User: What surface does this 74-residue minibinder cover on its target, the plasmid pRiA4b Orf3-like domain-containing protein?

Target: MYQLKITIRDSKPPIWRRVLVPEQIPFSELHAVIQLAFGWNDEHLYMFEKGRKGDPGSEYRVWGEDESMGNAAITPLWAALQNDGDKLVYTYDFGDWWDCVIVLEKQTHDTSNQPISCLRGKGTTPVENSGGLHGYNELLLQARESDNPEQAEIHNFLMLDIERRVYDLSSINDRLQALN

Starting binder: MEIDLTGLSFREIIREGFQRFKASDRPLTFRINAEKEGAGRFLLEAFAHDAPIEFEVREEDGNWVATVRKRPPR

Here is the predicted structure of the unmutated complex.
């Protein structure tokens, strides 16, 4: 089992989920875990990346659903994550560009039959179609302005799917049961 | 309109290419280093996921070149 910390890049305060997954699951199943842990709707393309920028001796690797990528449906996590501290970048929605940094925190070998689960987390997931982290933060600021005539409309948009986007460990794990 | 992506990394090609596609309803021509045609093909897939499109692909002077147009609404 791999313990992964998944953090929305540049979120302040940090928005993250810590999950426990089998190392043999394919990247497509990790995508499903991330979607359920953050409460997103799985309506956009994604990719996973590993490799060092600008290093000519280092191989850049990407997995996704397109033929030109590594096949996310069959490639196991241990093909890319081998040592504690190893990292991946997950990008969801190429319009909004939700980047998540995935860190392998530790490995356990005596838990081969453990369910996929969330162990802990923090922060409310930004709502989809809000313009990425920057656009979402702008909407949050606008919703707090007392003289904004669009305040009610912005608030209603920010509340979309809120029951799945707030951090609630029990709710997240109920959703993750679909993968077990 | 021509968009030169030949000096960019895989993720930069996708990010810049998709932003330009979303910003324009006119036909766009993307120029990508042939070594990174995989990024170009993925970019076409991302466009098609977003809107109905037509495209043509050619190789030109070591570059992967795609002309993309959105289909008119019916």
């Amino acid at each position: 089992m791999y313990q992964l910390k998944i953090t929305i890049r540049d979120s302040k305060p940090p928005i993250w989920r810590r999950v426990l997954v089998p190392e043999q699951i394919p990247f497509s199943e990790l995508h499903a875990v991330i979607q359920l842990a953050f409460g997103w709707n799985d309506e956009h393309l994604y990719m996973f990346e590993k490799g060092r920028k600008g290093d000519p001796g280092s191989e850049y690797r990407v997995w996704g659903e397109d033929e030109s990528m590594g096949n996310a449906a069959i490639t196991p996590l241990w093909a890319a994550l081998q040592n504690d501290g190893d990292k991946l970048v997950y990008t969801y929605d190429f319009g909004d560009w939700w980047d998540c940094v995935i860190v392998l925190e530790k490995q356990t070998h005596d838990t081969s039959n453990q369910p996929i689960s969330c162990l802990r987390g923090k922060g409310t997931t930004p709502v989809e179609n809000s313009g990425g982290l920057h656009g979402y933060n702008e909407l949050l600021l606008q919703a707090r302005e007392s003289d904004n005539p669009e305040q009610a409309e912005i608030h209603n948009f920010l509340m979309l799917d809120i029951e799945r986007r707030v951090y609630d460990l029990s709710s997240i794990n109920d959703r993750l049961q679909a993968l077990n | 309109m021509e968009i030169d992506l030949t000096g960019l990394s895989f993720r930069e090609i996708i990010r810049e290419g998709f932003q330009r596609f979303k910003a324009s309803d006119r036909p766009l021509t993307f120029r990508i280093n042939a070594e990174k045609e995989g990024a170009g093909r993925f970019l076409l897939e991302a466009f098609a996921h977003d809107a109905p499109i037509e495209f043509e692909v050619r190789e030109e002077d070591g570059n992967w070149v795609a002309t993309v147009r959105k289909r008119p609404p019916r």

Advisor: It covers several strands and their neighbouring loops, where hydrophobic side chains lie among mostly acidic charges. Two binder helices make the contacts: the first through positions from 10 to 18, the second from 38 to 49. All structures and outcomes here are computed, not measured. Each variant is built on and compared with the reference, the best design so far.

User: Is the variant with Ile14→Thr, Arg15→Gln and Phe42→Pro a better binder than the start?

Advisor: No, it is predicted to be poorer. In the reference, Ile14 and Arg15 rest on target Trp97, and Ile14 and Phe42 meet target Phe94. The variant has no reliable placement. Proline may disrupt the second helix, but its effect cannot be separated from the others.

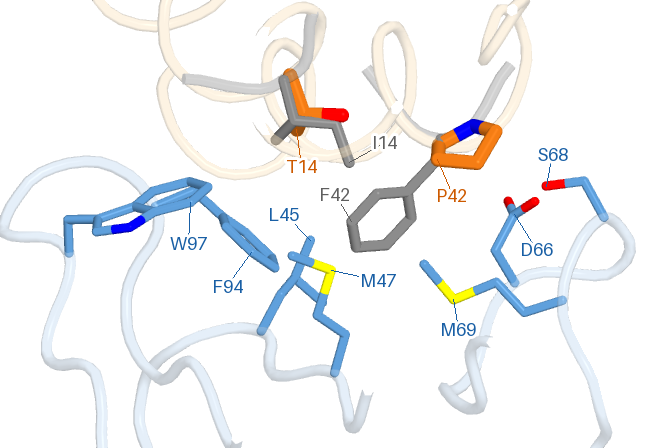
Phe42→Pro and Ile14→Thr overlaid on the reference pose, with old side chains gray, new ones orange, and target residues including Phe94 and Trp97 blue. Here and below, any dashes link polar atoms that lie close in one sampled model; the text counts only contacts that most of the models share.

User: Verdict on Phe10→Gln with His49→Ile?

Advisor: Detrimental, by prediction. Binder Phe10 lies against target Tyr60, Val62 and Met69, and binder His49 against target Leu45. The new contacts are uncertain, though polar glutamine plausibly suits that hydrophobic patch less well.

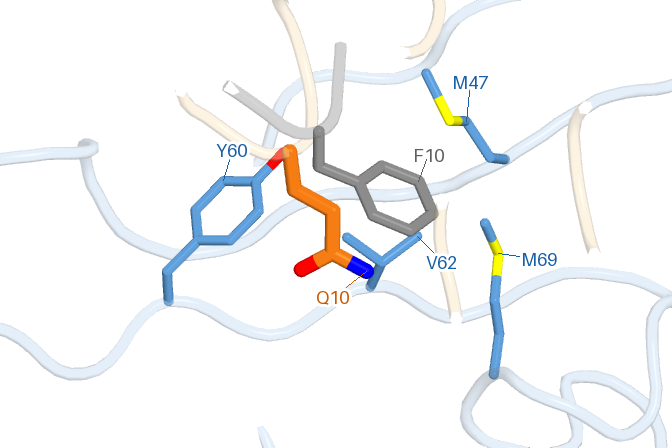
Phe10→Gln beside target Tyr60, Val62 and Met69.

User: Does Phe10→Tyr with Arg41→Met enhance affinity?

Advisor: No, predicted affinity is diminished. Binder Arg41 only grazes target Asp66, so the cost may lie in fitting tyrosine's hydroxyl into the patch around binder Phe10. Without a dependable pose, that remains a guess.

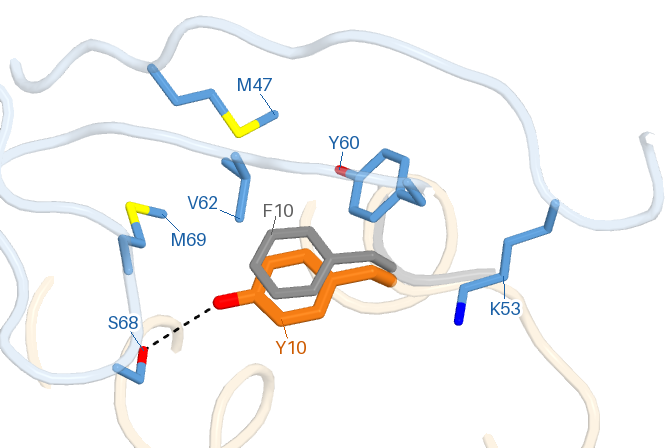
Phe10→Tyr with target Met47, Tyr60, Val62 and Met69.

User: In which direction do Arg11→Tyr and Phe42→Tyr push binding?

Advisor: Downward, as modelled. Binder Arg11 forms salt bridges with target Glu49 and Asp99 and a hydrogen bond to target Thr91. Uncharged tyrosine cannot replace those bridges, while position 42 gains a hydroxyl near hydrophobic partners. Either could explain why no clear pose emerges.

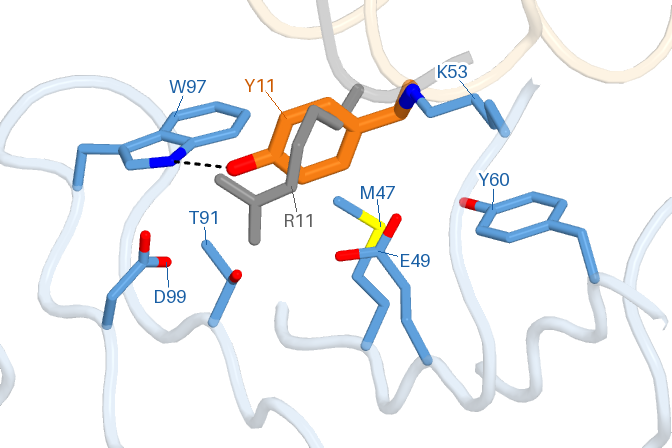
Arg11→Tyr among target Glu49, Thr91, Trp97 and Asp99.

User: Do Phe18→Met and Asp50→Lys compromise binding?

Advisor: No, they are a predicted improvement, and both enter the reference. Met18 only brushes target Phe94, whereas Phe18 covers it and Gly95. But Lys50, replacing an aspartate with no lasting contact, hydrogen-bonds to target His44 and pairs with target Asp93. Binder His49 also gains a hydrogen bond to the target's Glu43 backbone. Reversing a charge near acidic loops may help, though neither substitution appears alone.

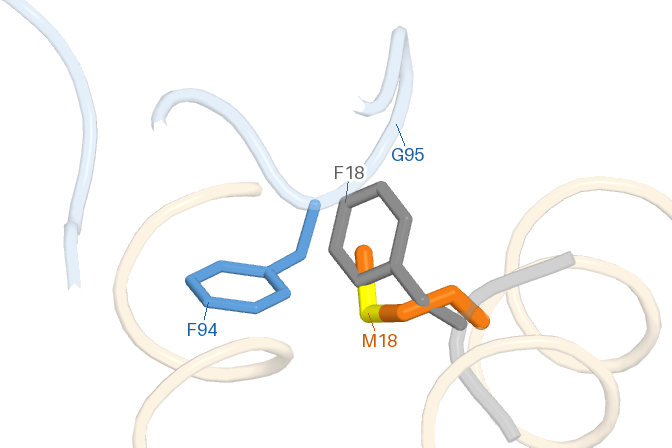
Phe18→Met next to target Phe94 and Gly95.

User: Compared with this reference, do Phe42→Leu and Phe55→Val improve binding?

Advisor: Yes, computed binding improves, and both are kept. In the reference, Phe42 sits on target Trp63 and Phe94; Leu42 meets target Asp66, Met69 and Phe94, so a smaller hydrophobic residue may fit better. Binder position 55, in a strand, makes no stable target contact either way.

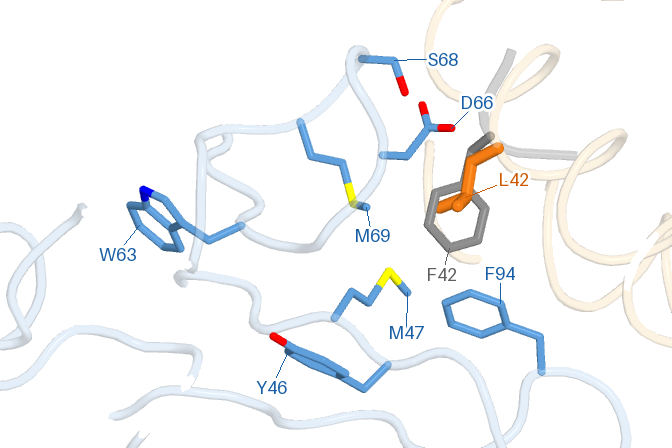
Phe42→Leu with target Trp63, Asp66, Met69 and Phe94.

User: Do Ile14→Leu, Met18→Tyr and Arg41→Asp make a better binder?

Advisor: No, a far poorer one is predicted. Leu14 adds contact with target Met47 and Tyr18 with target Gly95, but binder Lys50 loses both its polar links. Asp41 also gives up arginine's light touch on target Asp66 and Ser68, and brings negative charge toward an acidic loop. The extra packing apparently does not compensate.

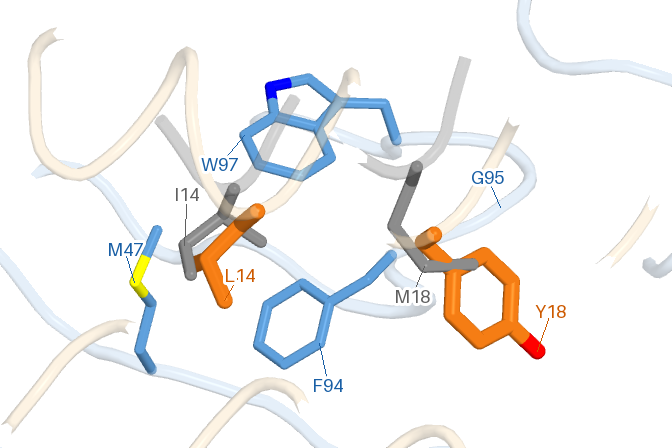
Ile14→Leu and Met18→Tyr near target Met47, Phe94, Gly95 and Trp97.

User: Verdict on Phe10→Leu, Ile14→Thr, Arg15→Trp and Arg41→Asn?

Advisor: Strongly detrimental in the prediction. Binder Phe10, Ile14 and Arg15 together cover target Tyr60, Val62, Phe94 and Trp97. Changing all three probably loosens the first helix's hold, although the variant is placed too uncertainly to show how.

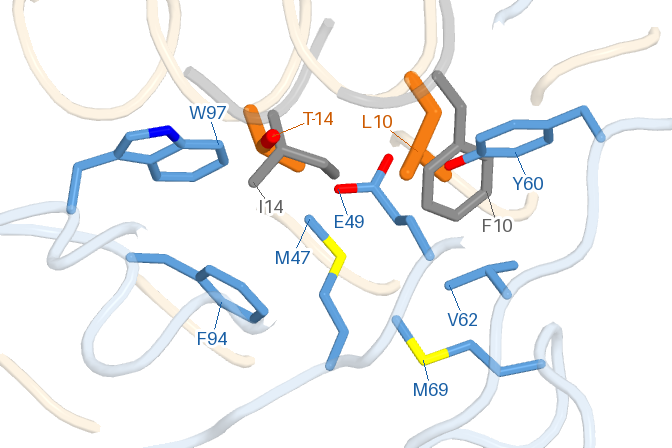
Phe10→Leu and Ile14→Thr with target Tyr60, Val62, Phe94 and Trp97.

User: Is affinity enhanced by Phe10→Met, Leu42→Met and Lys50→Ser?

Advisor: No, it is expected to be greatly diminished. Met42 keeps leucine's partners, but Met10 merely skims target Tyr60, Val62 and Met69, and Ser50 drops the links to target His44 and Asp93. A new salt bridge from binder Arg41 to target Asp66 does not rescue it. Losing the flat ring at 10 is one plausible cause.

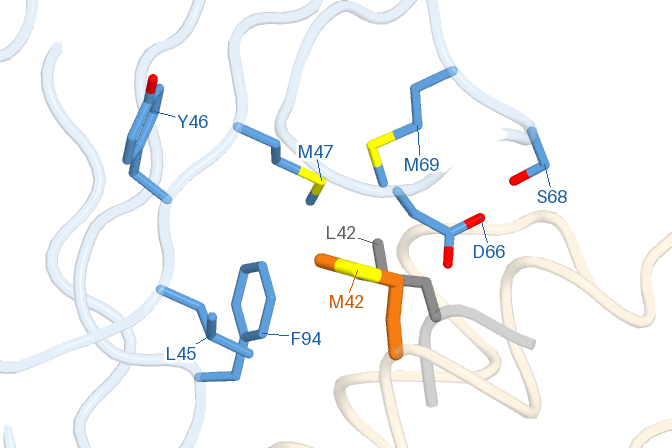
Leu42→Met beside target Asp66, Met69 and Phe94.

User: Which way do Arg26→Glu, Gly38→Glu and Phe47→Ala move binding?

Advisor: Upward, by prediction, making this the reference. Gly38's backbone hydrogen bond to target Ser68 gives way to faint contact between Glu38 and target Trp63 and Met69. Binder positions 26 and 47 have no steady target partner before or after. The contacts do not explain the gain.

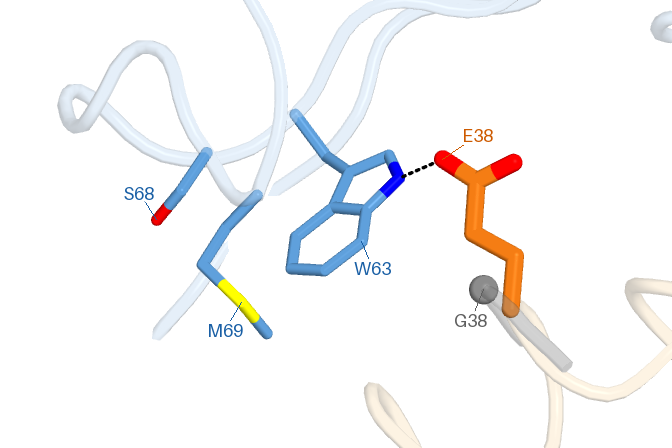
Gly38→Glu near target Trp63, Ser68 and Met69.

User: Do Phe10→Tyr, Arg11→Phe, Glu45→Leu and His49→Phe compromise binding?

Advisor: Yes, severely, as modelled, leaving no trustworthy pose. Phenylalanine can reproduce neither binder Arg11's salt bridges nor the side-chain hydrogen bonding available to binder His49, which holds the target's Glu43 backbone. Those losses are likely contributors among the four changes.

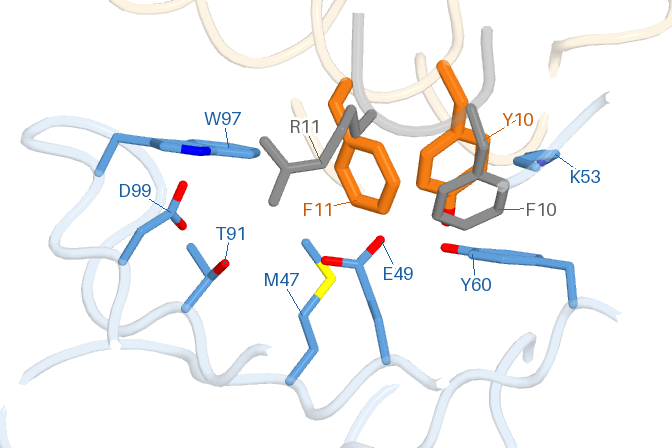
Arg11→Phe and Phe10→Tyr with target Glu49, Tyr60, Trp97 and Asp99.

User: Against the reference, does binding improve with Arg11→Tyr, Ile14→Leu, Arg15→Trp and Lys50→Gln?

Advisor: No, predicted binding declines sharply. The variant removes the charges that pair with target Glu49, Asp99 and Asp93, and alters three side chains resting on target Trp97. Both may matter, but its own contacts are unresolved.

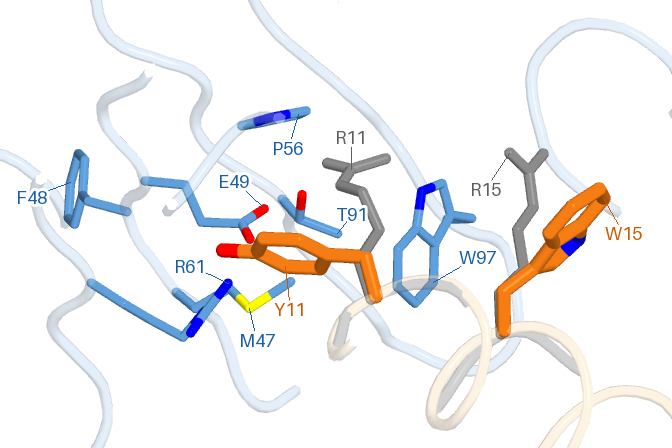
Arg11→Tyr and Arg15→Trp overlaid on the reference pose, near target Glu49, Pro56 and Trp97.

User: Is the binder better with Arg11→Ile, Ile14→Ala, Arg15→Lys and Glu45→Asp?

Advisor: No, it is computed to be much poorer, with no settled position. The substitutions at 15 and 45 preserve charge. Isoleucine, however, cannot make Arg11's salt bridges, and alanine offers little to target Phe94 and Trp97, so those two seem likelier causes.

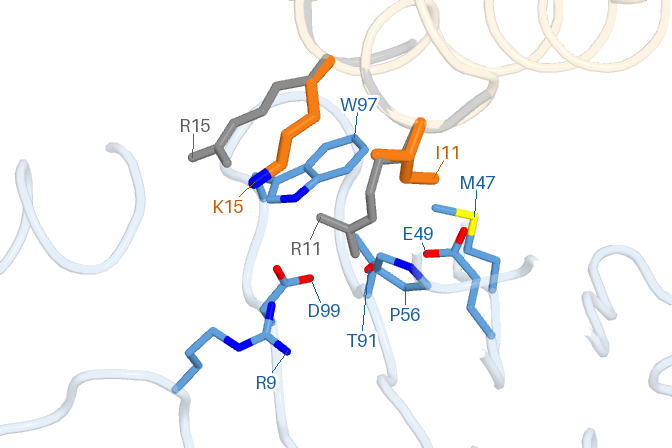
Arg11→Ile and Arg15→Lys overlaid on the reference pose, with target Glu49, Trp97 and Asp99.

User: Verdict on Leu42→Glu, Glu45→Lys and Ala46→Thr?

Advisor: Highly detrimental, by prediction. Binder Leu42 and Ala46 both lie against target Phe94, and binder Glu45 against target Leu45. No convincing pose remains. Burying a charge at 42 or crowding position 46 could be responsible.

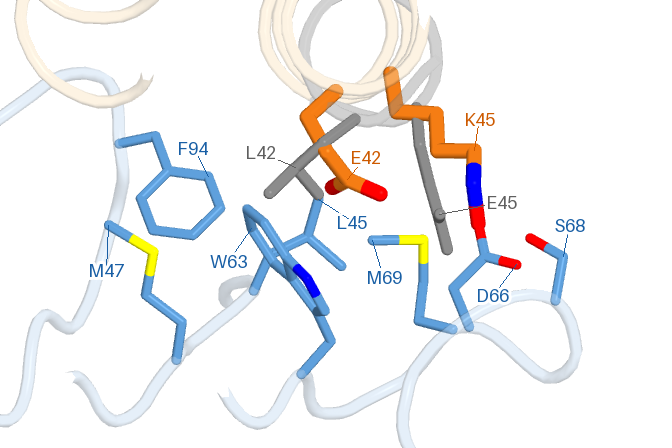
Leu42→Glu and Glu45→Lys with target Leu45, Trp63, Asp66 and Phe94.

User: Does the variant with Glu38→Arg, Leu42→Val, Glu45→Lys and Lys50→Ser show enhanced affinity?

Advisor: Yes, predicted affinity is enhanced, and all four are kept. Arg38 replaces glutamate's faint contacts with packing on target Ser68 and a hydrogen bond to its backbone. Val42 retains target Phe94, trading Trp63 for Asp66 and Met69. Binder Lys45 keeps target Leu45 and adds Asp66 and a hydrogen bond to the target's Glu65 backbone. Binder Phe10 shifts from target Arg61 back to Tyr60 and Val62.

Exchanging two acids for bases probably suits this acidic loop, even though position 50 loses its links and binder Lys22 its hydrogen bond to target Gly95. Lys45 and Ser50 each occur in a much poorer variant too, so neither is necessarily harmful.

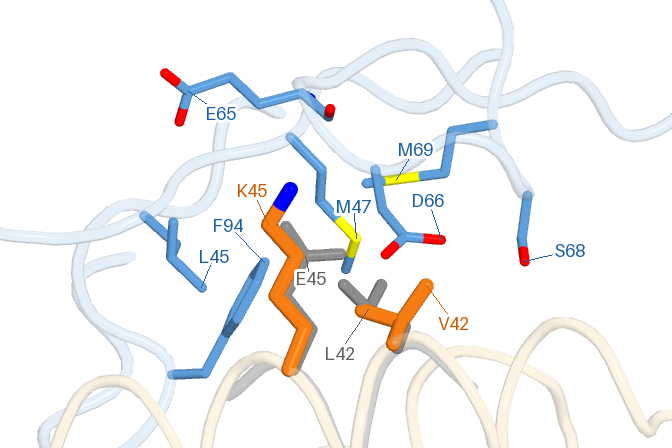
Leu42→Val and Glu45→Lys with target Leu45, Glu65, Asp66, Met69 and Phe94.

User: Which design is best overall?

Advisor: That variant, which is predicted to bind far better than the start, with a confidently modelled interface. It carries Phe18→Met, Arg26→Glu, Gly38→Arg, Phe42→Val, Glu45→Lys, Phe47→Ala, Asp50→Ser and Phe55→Val.

Final binder: MEIDLTGLSFREIIREGMQRFKASDEPLTFRINAEKERAGRVLLKAAAHSAPIEVEVREEDGNWVATVRKRPPR

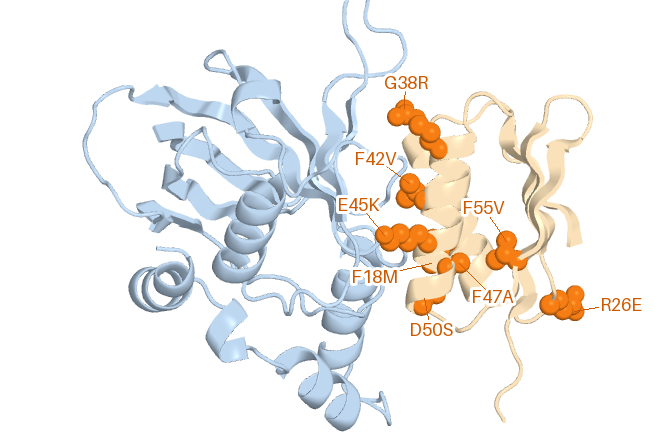
The final complex, with the target pale blue, the binder pale orange and side chains that differ from the start as orange spheres.

User: What does this target want from a binder?

Advisor: Substitutions always come in groups here, so individual preferences are inferred. On the first helix, the predictions favor phenylalanine at 10 against target Tyr60 and Val62, and arginine at 11 for target Glu49, Asp99 and Thr91. Binder Ile14, Arg15 and Met18 cover the target loop bearing Phe94 and Trp97, while binder Lys22 pairs with target Asp96.

On the second helix, they favor a compact hydrophobic residue at 42, valine or leucine, and alanine at 46, both against target Phe94. Basic side chains at 38 and 45 suit the target loop from Glu65 to Ser68, and histidine at 49 reaches the target's Glu43 backbone. Lysine at 50 appears dispensable.

The predictions argue against replacing binder Phe10 or Arg11, shrinking Ile14, putting tryptophan at 15, or placing proline or glutamate at 42.